Mutating a nanobody against a bacterial thioredoxin

The target is a thioredoxin from an unclassified Bacillota bacterium: MKNKVMILENESQFHQMMETQNTFIMYFTTPDCGVCKVLYPRLLELHKGFDYSLLKIDASTFTELSGQYLVFAVPTVLIIHDKKEVLRESRYIDFNKIDRLLNLLSD

The starting nanobody, numbered sequentially along its chain, is: QVQLVESGGGLVQPRGSLRLSCAASGFLSSIDFLSWYRQAPGKEREMVSTIFIPGGITNYSDSVKGRFTISRDNAKNTVYLHMNSLKPEDTAVYYCNAETRGGNPWGQGTQVTVSS

Here is the predicted structure of the unmutated complex.
Amino acid sequence: MKNKVMILENESQFHQMMETQNTFIMYFTTPDCGVCKVLYPRLLELHKGFDYSLLKIDASTFTELSGQYLVFAVPTVLIIHDKKEVLRESRYIDFNKIDRLLNLLSD
Amino acid sequence: QVQLVESGGGLVQPRGSLRLSCAASGFLSSIDFLSWYRQAPGKEREMVSTIFIPGGITNYSDSVKGRFTISRDNAKNTVYLHMNSLKPEDTAVYYCNAETRGGNPWGQGTQVTVSS
Repeated sequence: MKNKVMILENESQFHQMMETQNTFIMYFTTPDCGVCKVLYPRLLELHKGFDYSLLKIDASTFTELSGQYLVFAVPTVLIIHDKKEVLRESRYIDFNKIDRLLNLLSD
Repeated sequence: QVQLVESGGGLVQPRGSLRLSCAASGFLSSIDFLSWYRQAPGKEREMVSTIFIPGGITNYSDSVKGRFTISRDNAKNTVYLHMNSLKPEDTAVYYCNAETRGGNPWGQGTQVTVSS
């Protein structure tokens, strides 16, 4: 499954992703987050270079899921690998670090 | 600032084993990646193995997969390269490199020679 971008609509989609995908990216946003809107295109462009799914999550709608991952600020990027959080970037997202780690995981 | 010191190089027979050490000092919380590179005479420096320090994710070049293992000892701030099944082609100066917020320093290198 290549370059799949999913906007989360229910929690069963998240659980299916955890069960079926070894590595994926979570992007926590809210509708009112201007910075999230500015940074989303940068994440999409970076994501094009990889085969991992990108799951966009409205933290104001999915408050229980956001709380489970201790996401208290947006934007937040998480990378999940082997069912574990291996990277967390919030507010001032270091896209070079994300790119470097995704390359390391893809090799 | 981060400083790196390699050690553990030497002369070893083919199919032998060796452990290299990369001791880190200085601003250690800034380190995101630690890597081993090597450079044989007349060749370009090439990546051998990398570890992502916060997440523990590792990777290896194709030429060393299955033979080399990168690991770390957080208490000693040291990263190891465990080299097994050594070949003459592994003869090189091995360098440790850190990728940090403040720069990407290199160690001075340690010589590994695999005799024929």

All structures and binding outcomes here are computer predictions, not measurements.

The first candidate combines Thr50Val and Ile57Phe in the nanobody's CDR2. Thr50 rests against the target's Leu104, while Ile57 spans its His81, Val86, Leu101, Leu104 and Leu105. Predicted affinity is much lower, and no reliable binding pose emerges. Removing a hydroxyl or introducing a rigid ring could be responsible, but the pair does not separate them. The starting design remains the parent.

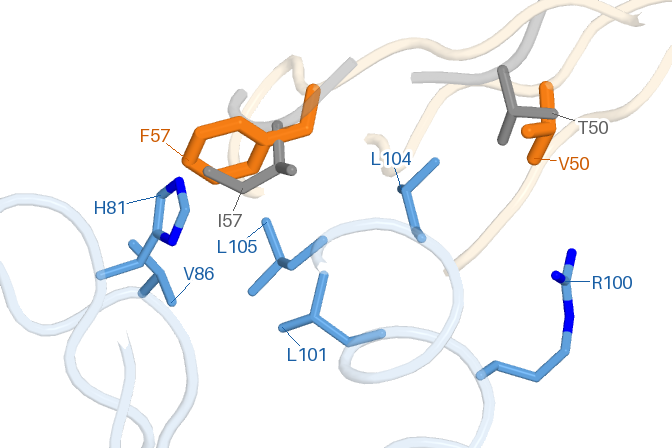
Thr50Val and Ile57Phe near the target's Val86, Leu101 and Leu104, with old side chains gray, new ones orange and target residues blue. Throughout, dashed lines are the polar contacts of just the one model drawn; a bond that most other predictions lack is treated as absent in the text.

Thr100Tyr alters a CDR3 residue that has no steady contact with the target. Predicted binding is improved, and this candidate becomes the parent. The tyrosine makes no steady contact either, so the interface does not explain the gain. An effect on the loop's conformation is one possibility.

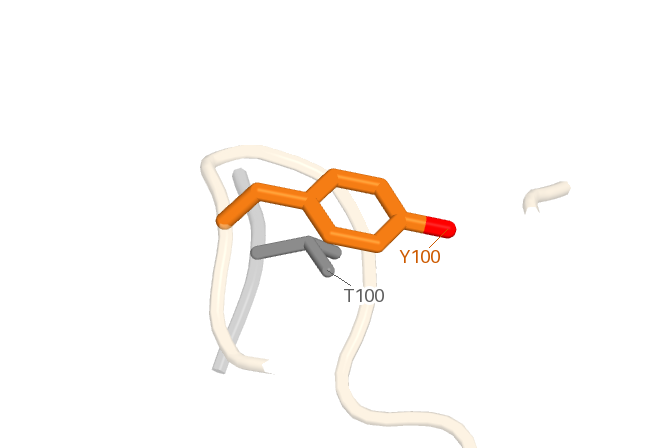
Thr100Tyr, with no target residue near enough to be drawn.

Phe52Leu replaces a CDR2 ring that lies against the target's Leu87, Lys97 and Leu101. This candidate is expected to be a far weaker binder and has no dependable pose. Leucine is still hydrophobic, but it probably cannot supply the broad, flat surface of the ring.

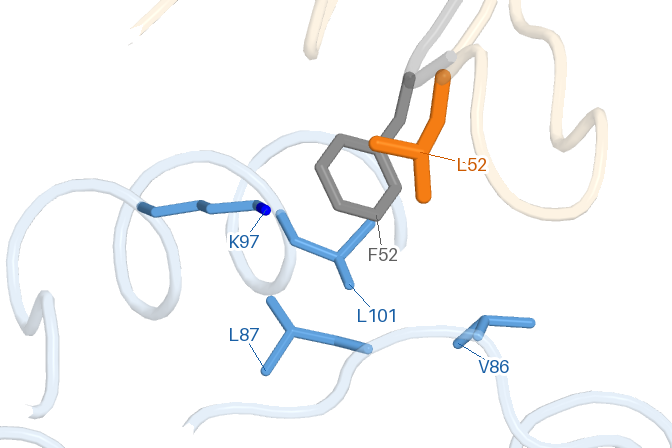
Phe52Leu beside the target's Leu87, Lys97 and Leu101.

Thr50Ser removes a methyl group from the CDR2 residue touching the target's Leu104. Predicted binding is essentially unchanged, and the parent stays. The serine gives up Leu104 and forms a hydrogen bond with the target's Arg100, apparently an even exchange of a nonpolar contact for a polar one.

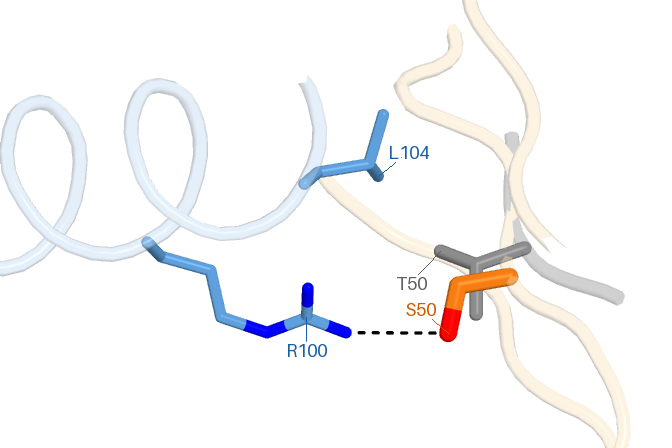
Thr50Ser with the target's Arg100 and Leu104.

The next candidate pairs Thr50Trp with Pro54Leu, both in CDR2. Thr50 contacts the target's Leu104, whereas Pro54 has no consistent partner. Together the mutations are expected to hurt badly, and the complex cannot be modelled with confidence. Tryptophan may be too bulky for a threonine's place, though losing proline's restraint on the backbone could also matter.

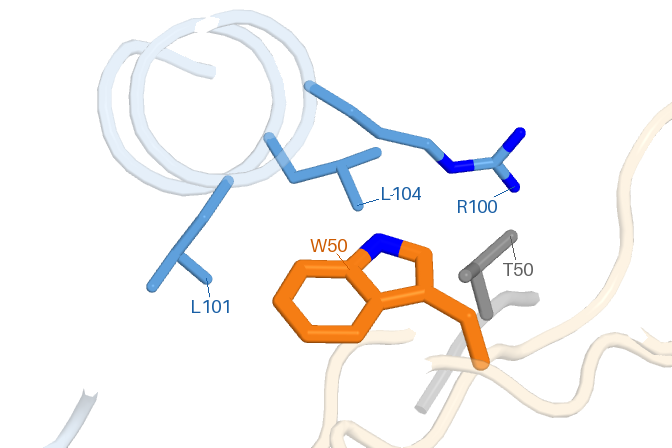
Thr50Trp near the target's Arg100, Leu101 and Leu104.

Phe33Trp enlarges a CDR1 ring that sits among the target's Lys97, Arg100, Leu101 and Leu104. Predicted affinity is far lower. The tryptophan keeps these partners except Lys97, and the nanobody's Thr50 loses touch with Leu104. The larger ring seems to disturb the fit of its neighbors, suggesting little spare room here.

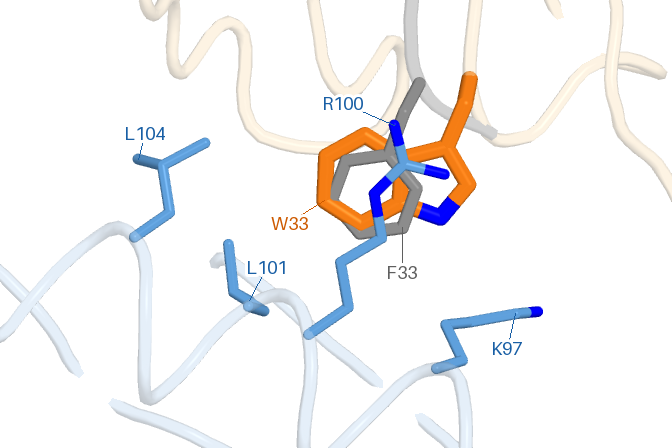
Phe33Trp among the target's Lys97, Arg100, Leu101 and Leu104.

Pro54Lys puts a positive charge at a CDR2 position with no steady target contact. Predicted binding stays about the same, and the mutation is not kept. The lysine finds no partner, while the nanobody's Phe52 loses its contact with the target's Lys97. Position 54 probably lies outside the interface, and proline itself appears dispensable there.

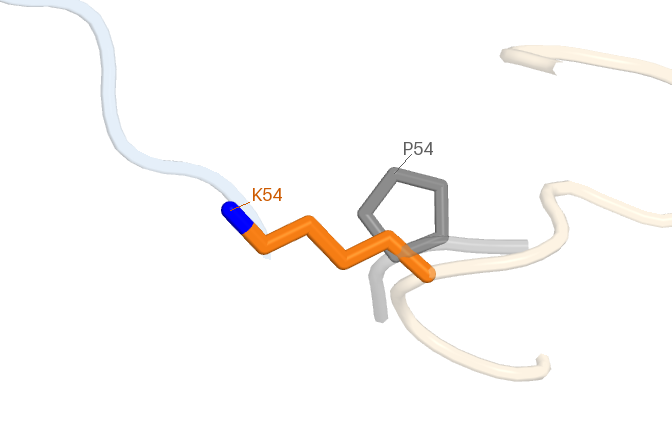
Pro54Lys, with no target residue close enough to appear.

Thr50Ser is now combined with Ile57Leu. In the parent, Thr50 touches the target's Leu104, and Ile57 its Val86, Leu101, Leu104 and Leu105. This candidate is expected to be a stronger binder and becomes the parent, carrying Tyr100 with it. Ser50 again donates or accepts a hydrogen bond with the target's Arg100, and Leu57 lies against Val86 and Leu105. Since Thr50Ser alone was neutral, the gain probably comes from the leucine, by itself or together with the serine. Leucine touches less of the target than isoleucine did, so its branching, farther from the backbone, may simply fit more comfortably.

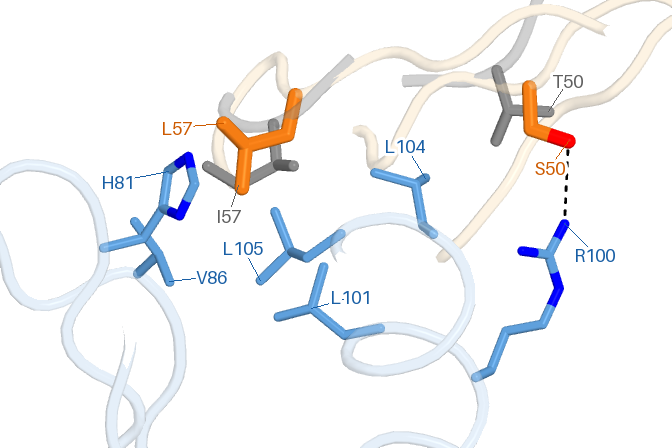
Thr50Ser and Ile57Leu with the target's Val86, Arg100, Leu104 and Leu105.

Ser35Arg in CDR1 and Ser50Asn in CDR2 replace serines that both form hydrogen bonds with the target's Arg100. Predicted binding is sharply reduced. Arg35 brings a positive charge close to Arg100, and Asn50 leans on the target's Leu104 instead. Elsewhere, the nanobody's Phe33 gains contact with the target's Lys97, and its Arg101 bonds to the backbone of the target's Tyr92. Charge repulsion and the lost serine bonds plausibly outweigh these additions, although neither mutation is isolated.

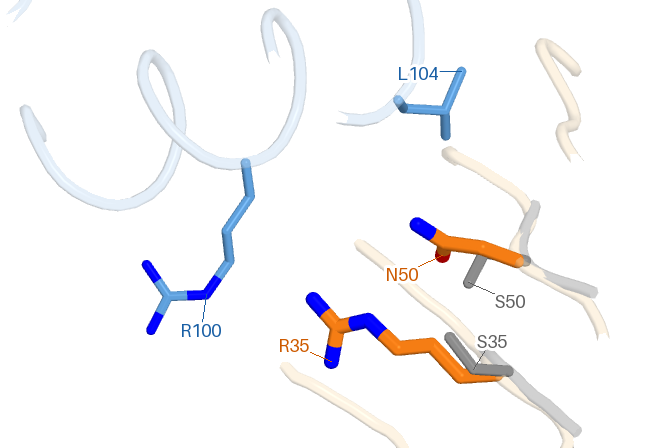
Ser35Arg and Ser50Asn near the target's Arg100 and Leu104.

Leu57Trp places a double ring where the CDR2 leucine meets the target's Val86 and Leu105. The mutation is expected to hurt greatly. The nanobody shifts to another pose, the tryptophan has no steady contact, and the salt bridge from the nanobody's Lys65 to the target's Asp107 disappears. The original site probably cannot accommodate so large a side chain.

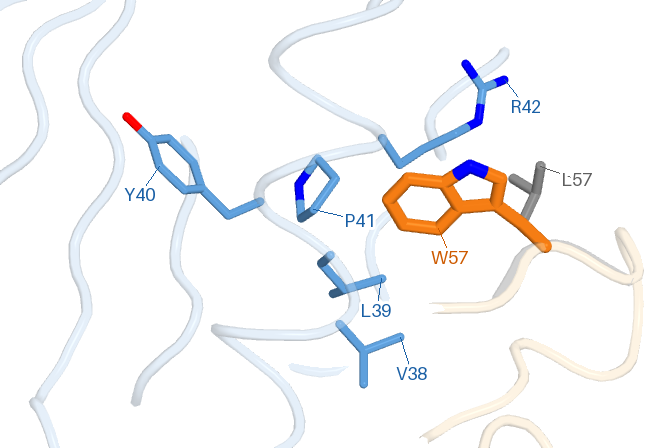
Leu57Trp, with the old binder laid onto the new pose, near the target's Val38, Leu39, Tyr40, Pro41 and Arg42.

Gly55Ala adds a methyl group to a CDR2 residue that makes no regular contact with the target. Predicted affinity is higher, and this candidate becomes the parent. The alanine reaches the target's Val86. The nanobody's Arg101 also gains a hydrogen bond to the backbone of the target's Tyr92, while its Lys65 loses the salt bridge to Asp107. The methyl likely extends the hydrophobic contact at little steric cost, and replacing glycine may also steady the loop.

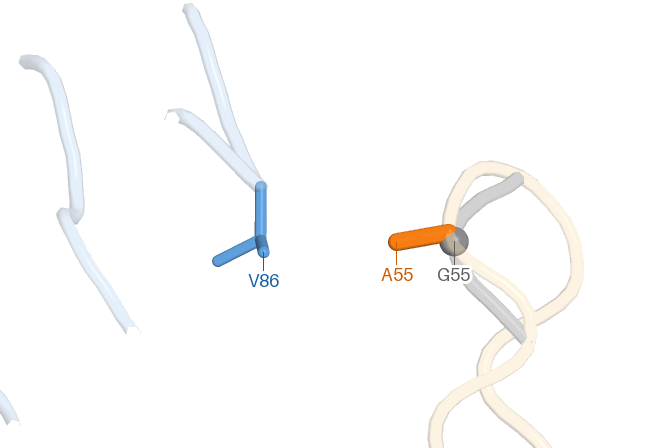
Gly55Ala beside the target's Val86.

Phe33His changes the CDR1 ring that now contacts the target's Arg100, Leu101 and Leu104. This candidate is expected to be a much weaker binder, and its placement on the target is uncertain. Histidine is flat but smaller and more polar, probably a poor match for the leucines and an unfavorable neighbor for arginine if protonated.

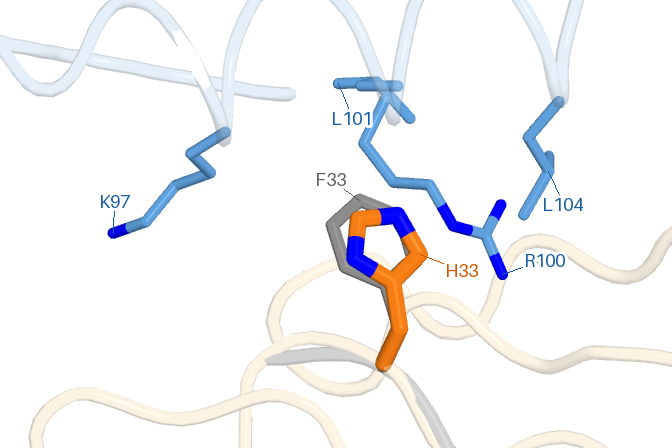
Phe33His, with the variant laid onto the earlier design's pose, near the target's Lys97, Arg100, Leu101 and Leu104.

Phe52Met substitutes a flexible chain for the CDR2 ring resting on the target's Lys97 and Leu101. Predicted binding is reduced. Methionine holds Leu101 but not Lys97, and the nanobody's Lys65 regains its salt bridge with the target's Asp107. The milder penalty than with leucine suggests that a long, adaptable side chain can partly stand in for the ring.

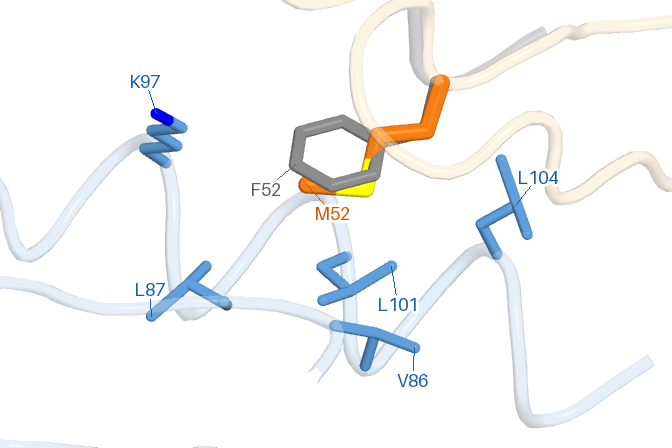
Phe52Met near the target's Leu87, Lys97 and Leu101.

Phe33Gln puts an amide in place of the CDR1 ring that covers the target's Arg100, Leu101 and Leu104. Predicted affinity is far lower, with no convincing pose. Glutamine could in principle bond to an arginine, but it offers little of the nonpolar surface that the leucines seem to require.

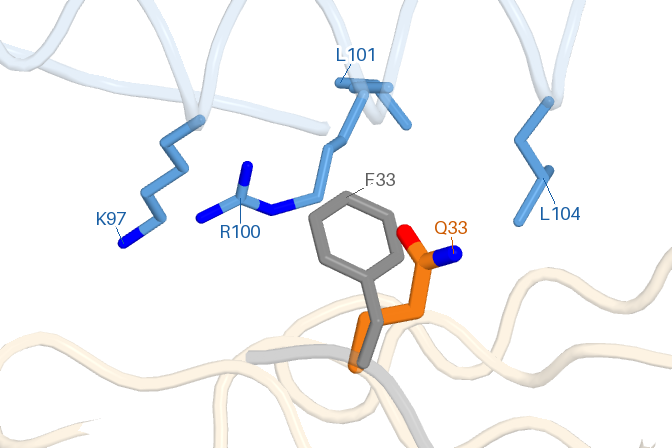
Phe33Gln with the target's Lys97, Arg100, Leu101 and Leu104.

Ser50Gly and Leu57Val shrink two CDR2 residues. In this parent, Ser50 bonds to the target's Arg100, and Leu57 lies against its His81 and Val86. The pair is expected to hurt considerably. Gly50 only grazes the target's Leu104, while Val57 contacts Val86, Leu104 and Leu105 but not His81. The nanobody's Arg101 also loses its bond to the target's Tyr92. The missing hydroxyl, the shorter reach of valine, or both may be responsible.

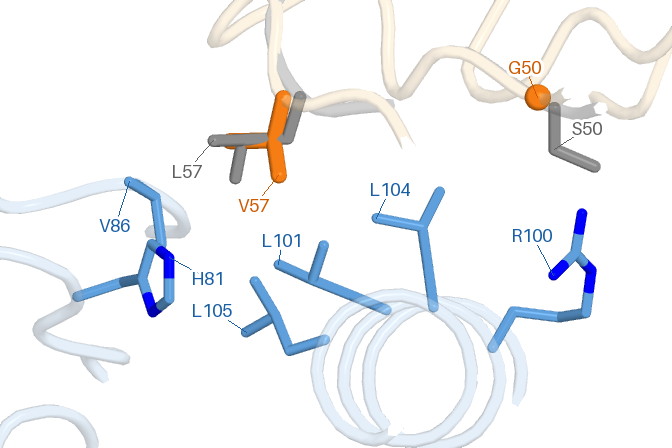
Ser50Gly and Leu57Val near the target's His81, Val86, Arg100 and Leu104.

Phe33Ile offers a branched hydrocarbon in place of the CDR1 ring set against the target's Arg100, Leu101 and Leu104. Predicted binding is greatly reduced, and no trustworthy pose is found. Hydrophobicity alone appears insufficient. Taken with tryptophan, histidine and glutamine, the result suggests that this site selects for phenylalanine's size, flatness and nonpolar character together.

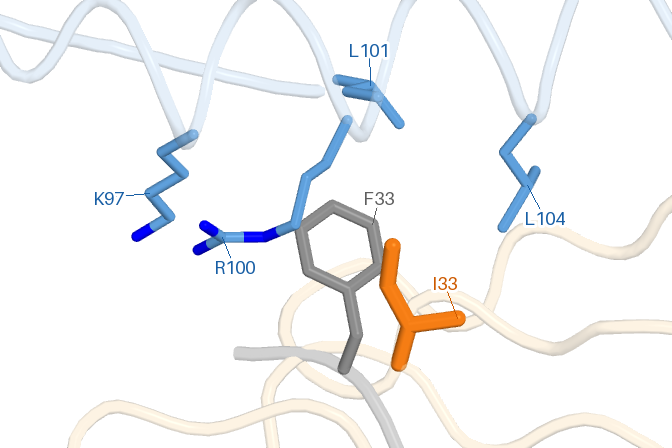
Phe33Ile among the target's Lys97, Arg100, Leu101 and Leu104.

Phe52Leu returns in the current parent, where the CDR2 ring contacts the target's Lys97 and Leu101. Once more, predicted affinity is much lower. This time a pose is obtained, with leucine touching only Leu101. Methionine has the same partner at a smaller cost, so the contacts alone do not account for the size of the drop.

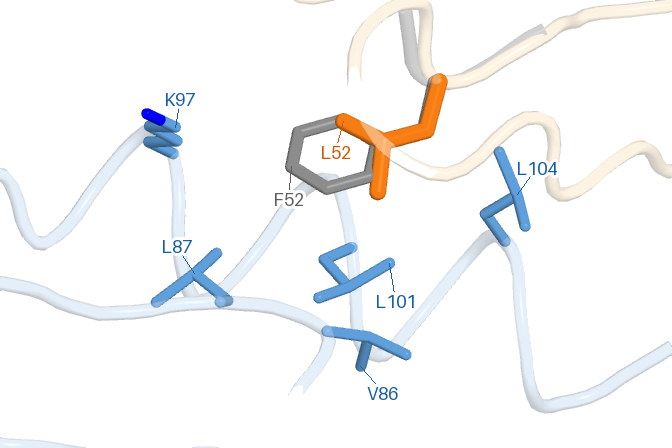
Phe52Leu beside the target's Lys97, Leu101 and Leu104.

Leu57Phe introduces a ring where the CDR2 leucine meets the target's His81 and Val86. This candidate is expected to be a far weaker binder. Phenylalanine retains both partners and adds Leu105, and the nanobody's Arg101 forms a salt bridge with the target's Glu89. However, the nanobody's Ala55 comes away from Val86. The ring may push the loop out of its close fit, in keeping with the poor showing of the other candidates with an aromatic residue here.

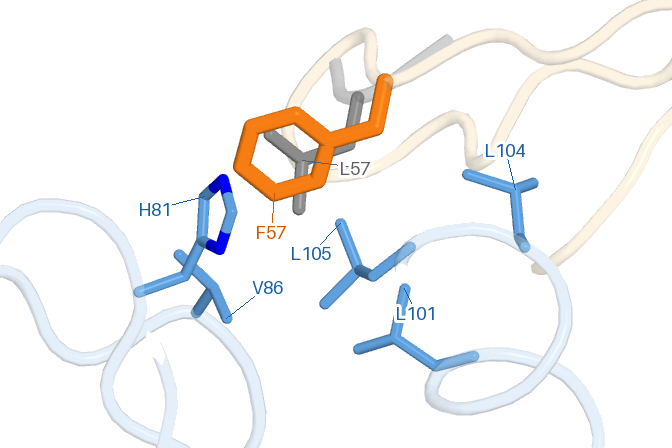
Leu57Phe with the target's His81, Val86 and Leu105.

Phe52Ile places a side chain branched near the backbone where the CDR2 ring lies on the target's Lys97 and Leu101. The mutation is expected to hurt severely, and the pose becomes unreliable. Like leucine, isoleucine probably lacks the reach and flat face needed to fill this space.

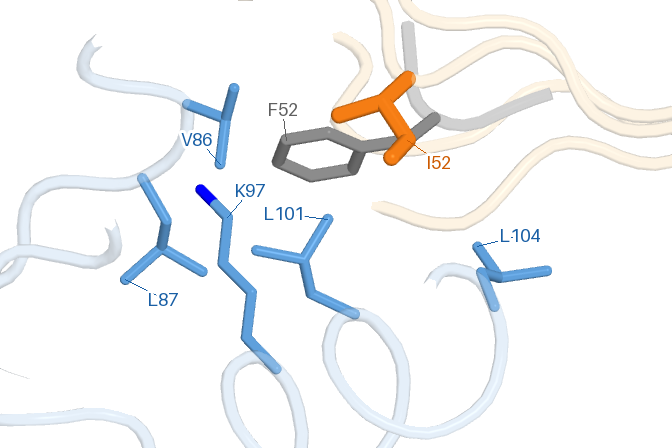
Phe52Ile near the target's Leu87, Lys97 and Leu101.

The best design carries Thr50Ser, Gly55Ala, Ile57Leu and Thr100Tyr. Its interface is modelled with confidence, and its predicted affinity is far higher than that of the starting nanobody.

Its sequence is: QVQLVESGGGLVQPRGSLRLSCAASGFLSSIDFLSWYRQAPGKEREMVSSIFIPAGLTNYSDSVKGRFTISRDNAKNTVYLHMNSLKPEDTAVYYCNAEYRGGNPWGQGTQVTVSS

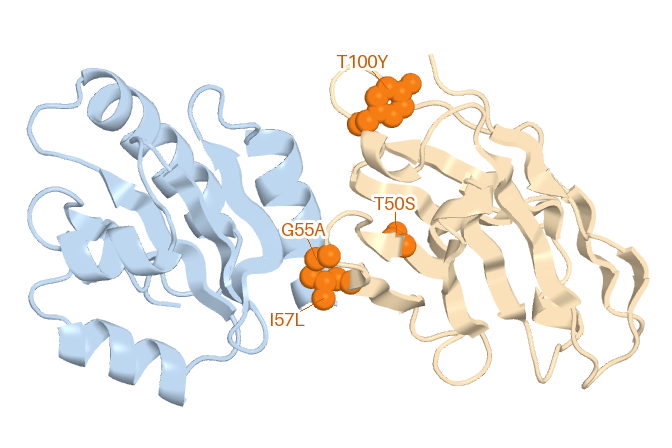
The whole final complex, with the target pale blue, the binder pale orange and the side chains that differ from the start as orange spheres.

The predictions favor a binder that covers the target's helical surface at Lys97, Arg100, Leu101 and Leu104 with phenylalanines at nanobody positions 33 and 52. Every replacement tried at either position lowers predicted affinity. Beside these rings, the target's strand residues His81 and Val86 are best met by modest aliphatic side chains, with leucine at nanobody position 57 and alanine at 55 touching Val86.

Polar contacts surround this core. The target's Arg100 takes hydrogen bonds from the nanobody's Ser35 and Ser50 and a salt bridge from its Glu99, and a small hydroxyl-bearing residue is favored at position 50. The nanobody's Asp32 pairs with the target's Lys97, despite the like charge of the target's Asp94 nearby. Its Asn59 bonds to the target's Asp107, and its Arg101 to the backbone of the target's Tyr92. Asp32, Asn59, Glu99 and Arg101 are never mutated, so their importance is inferred from structure alone. Tyrosine is favored at nanobody position 100 without a visible contact, and position 54 tolerates lysine.

The predictions argue against enlarging, shrinking or adding polarity to the ring at position 33, exchanging the ring at 52 for an aliphatic chain, and placing aromatic residues at 57. Less certainly, because the evidence comes from paired mutations, they also disfavor bulk at position 50 and positive charge next to the target's Arg100. Throughout, close fit appears to matter more than additional contacts.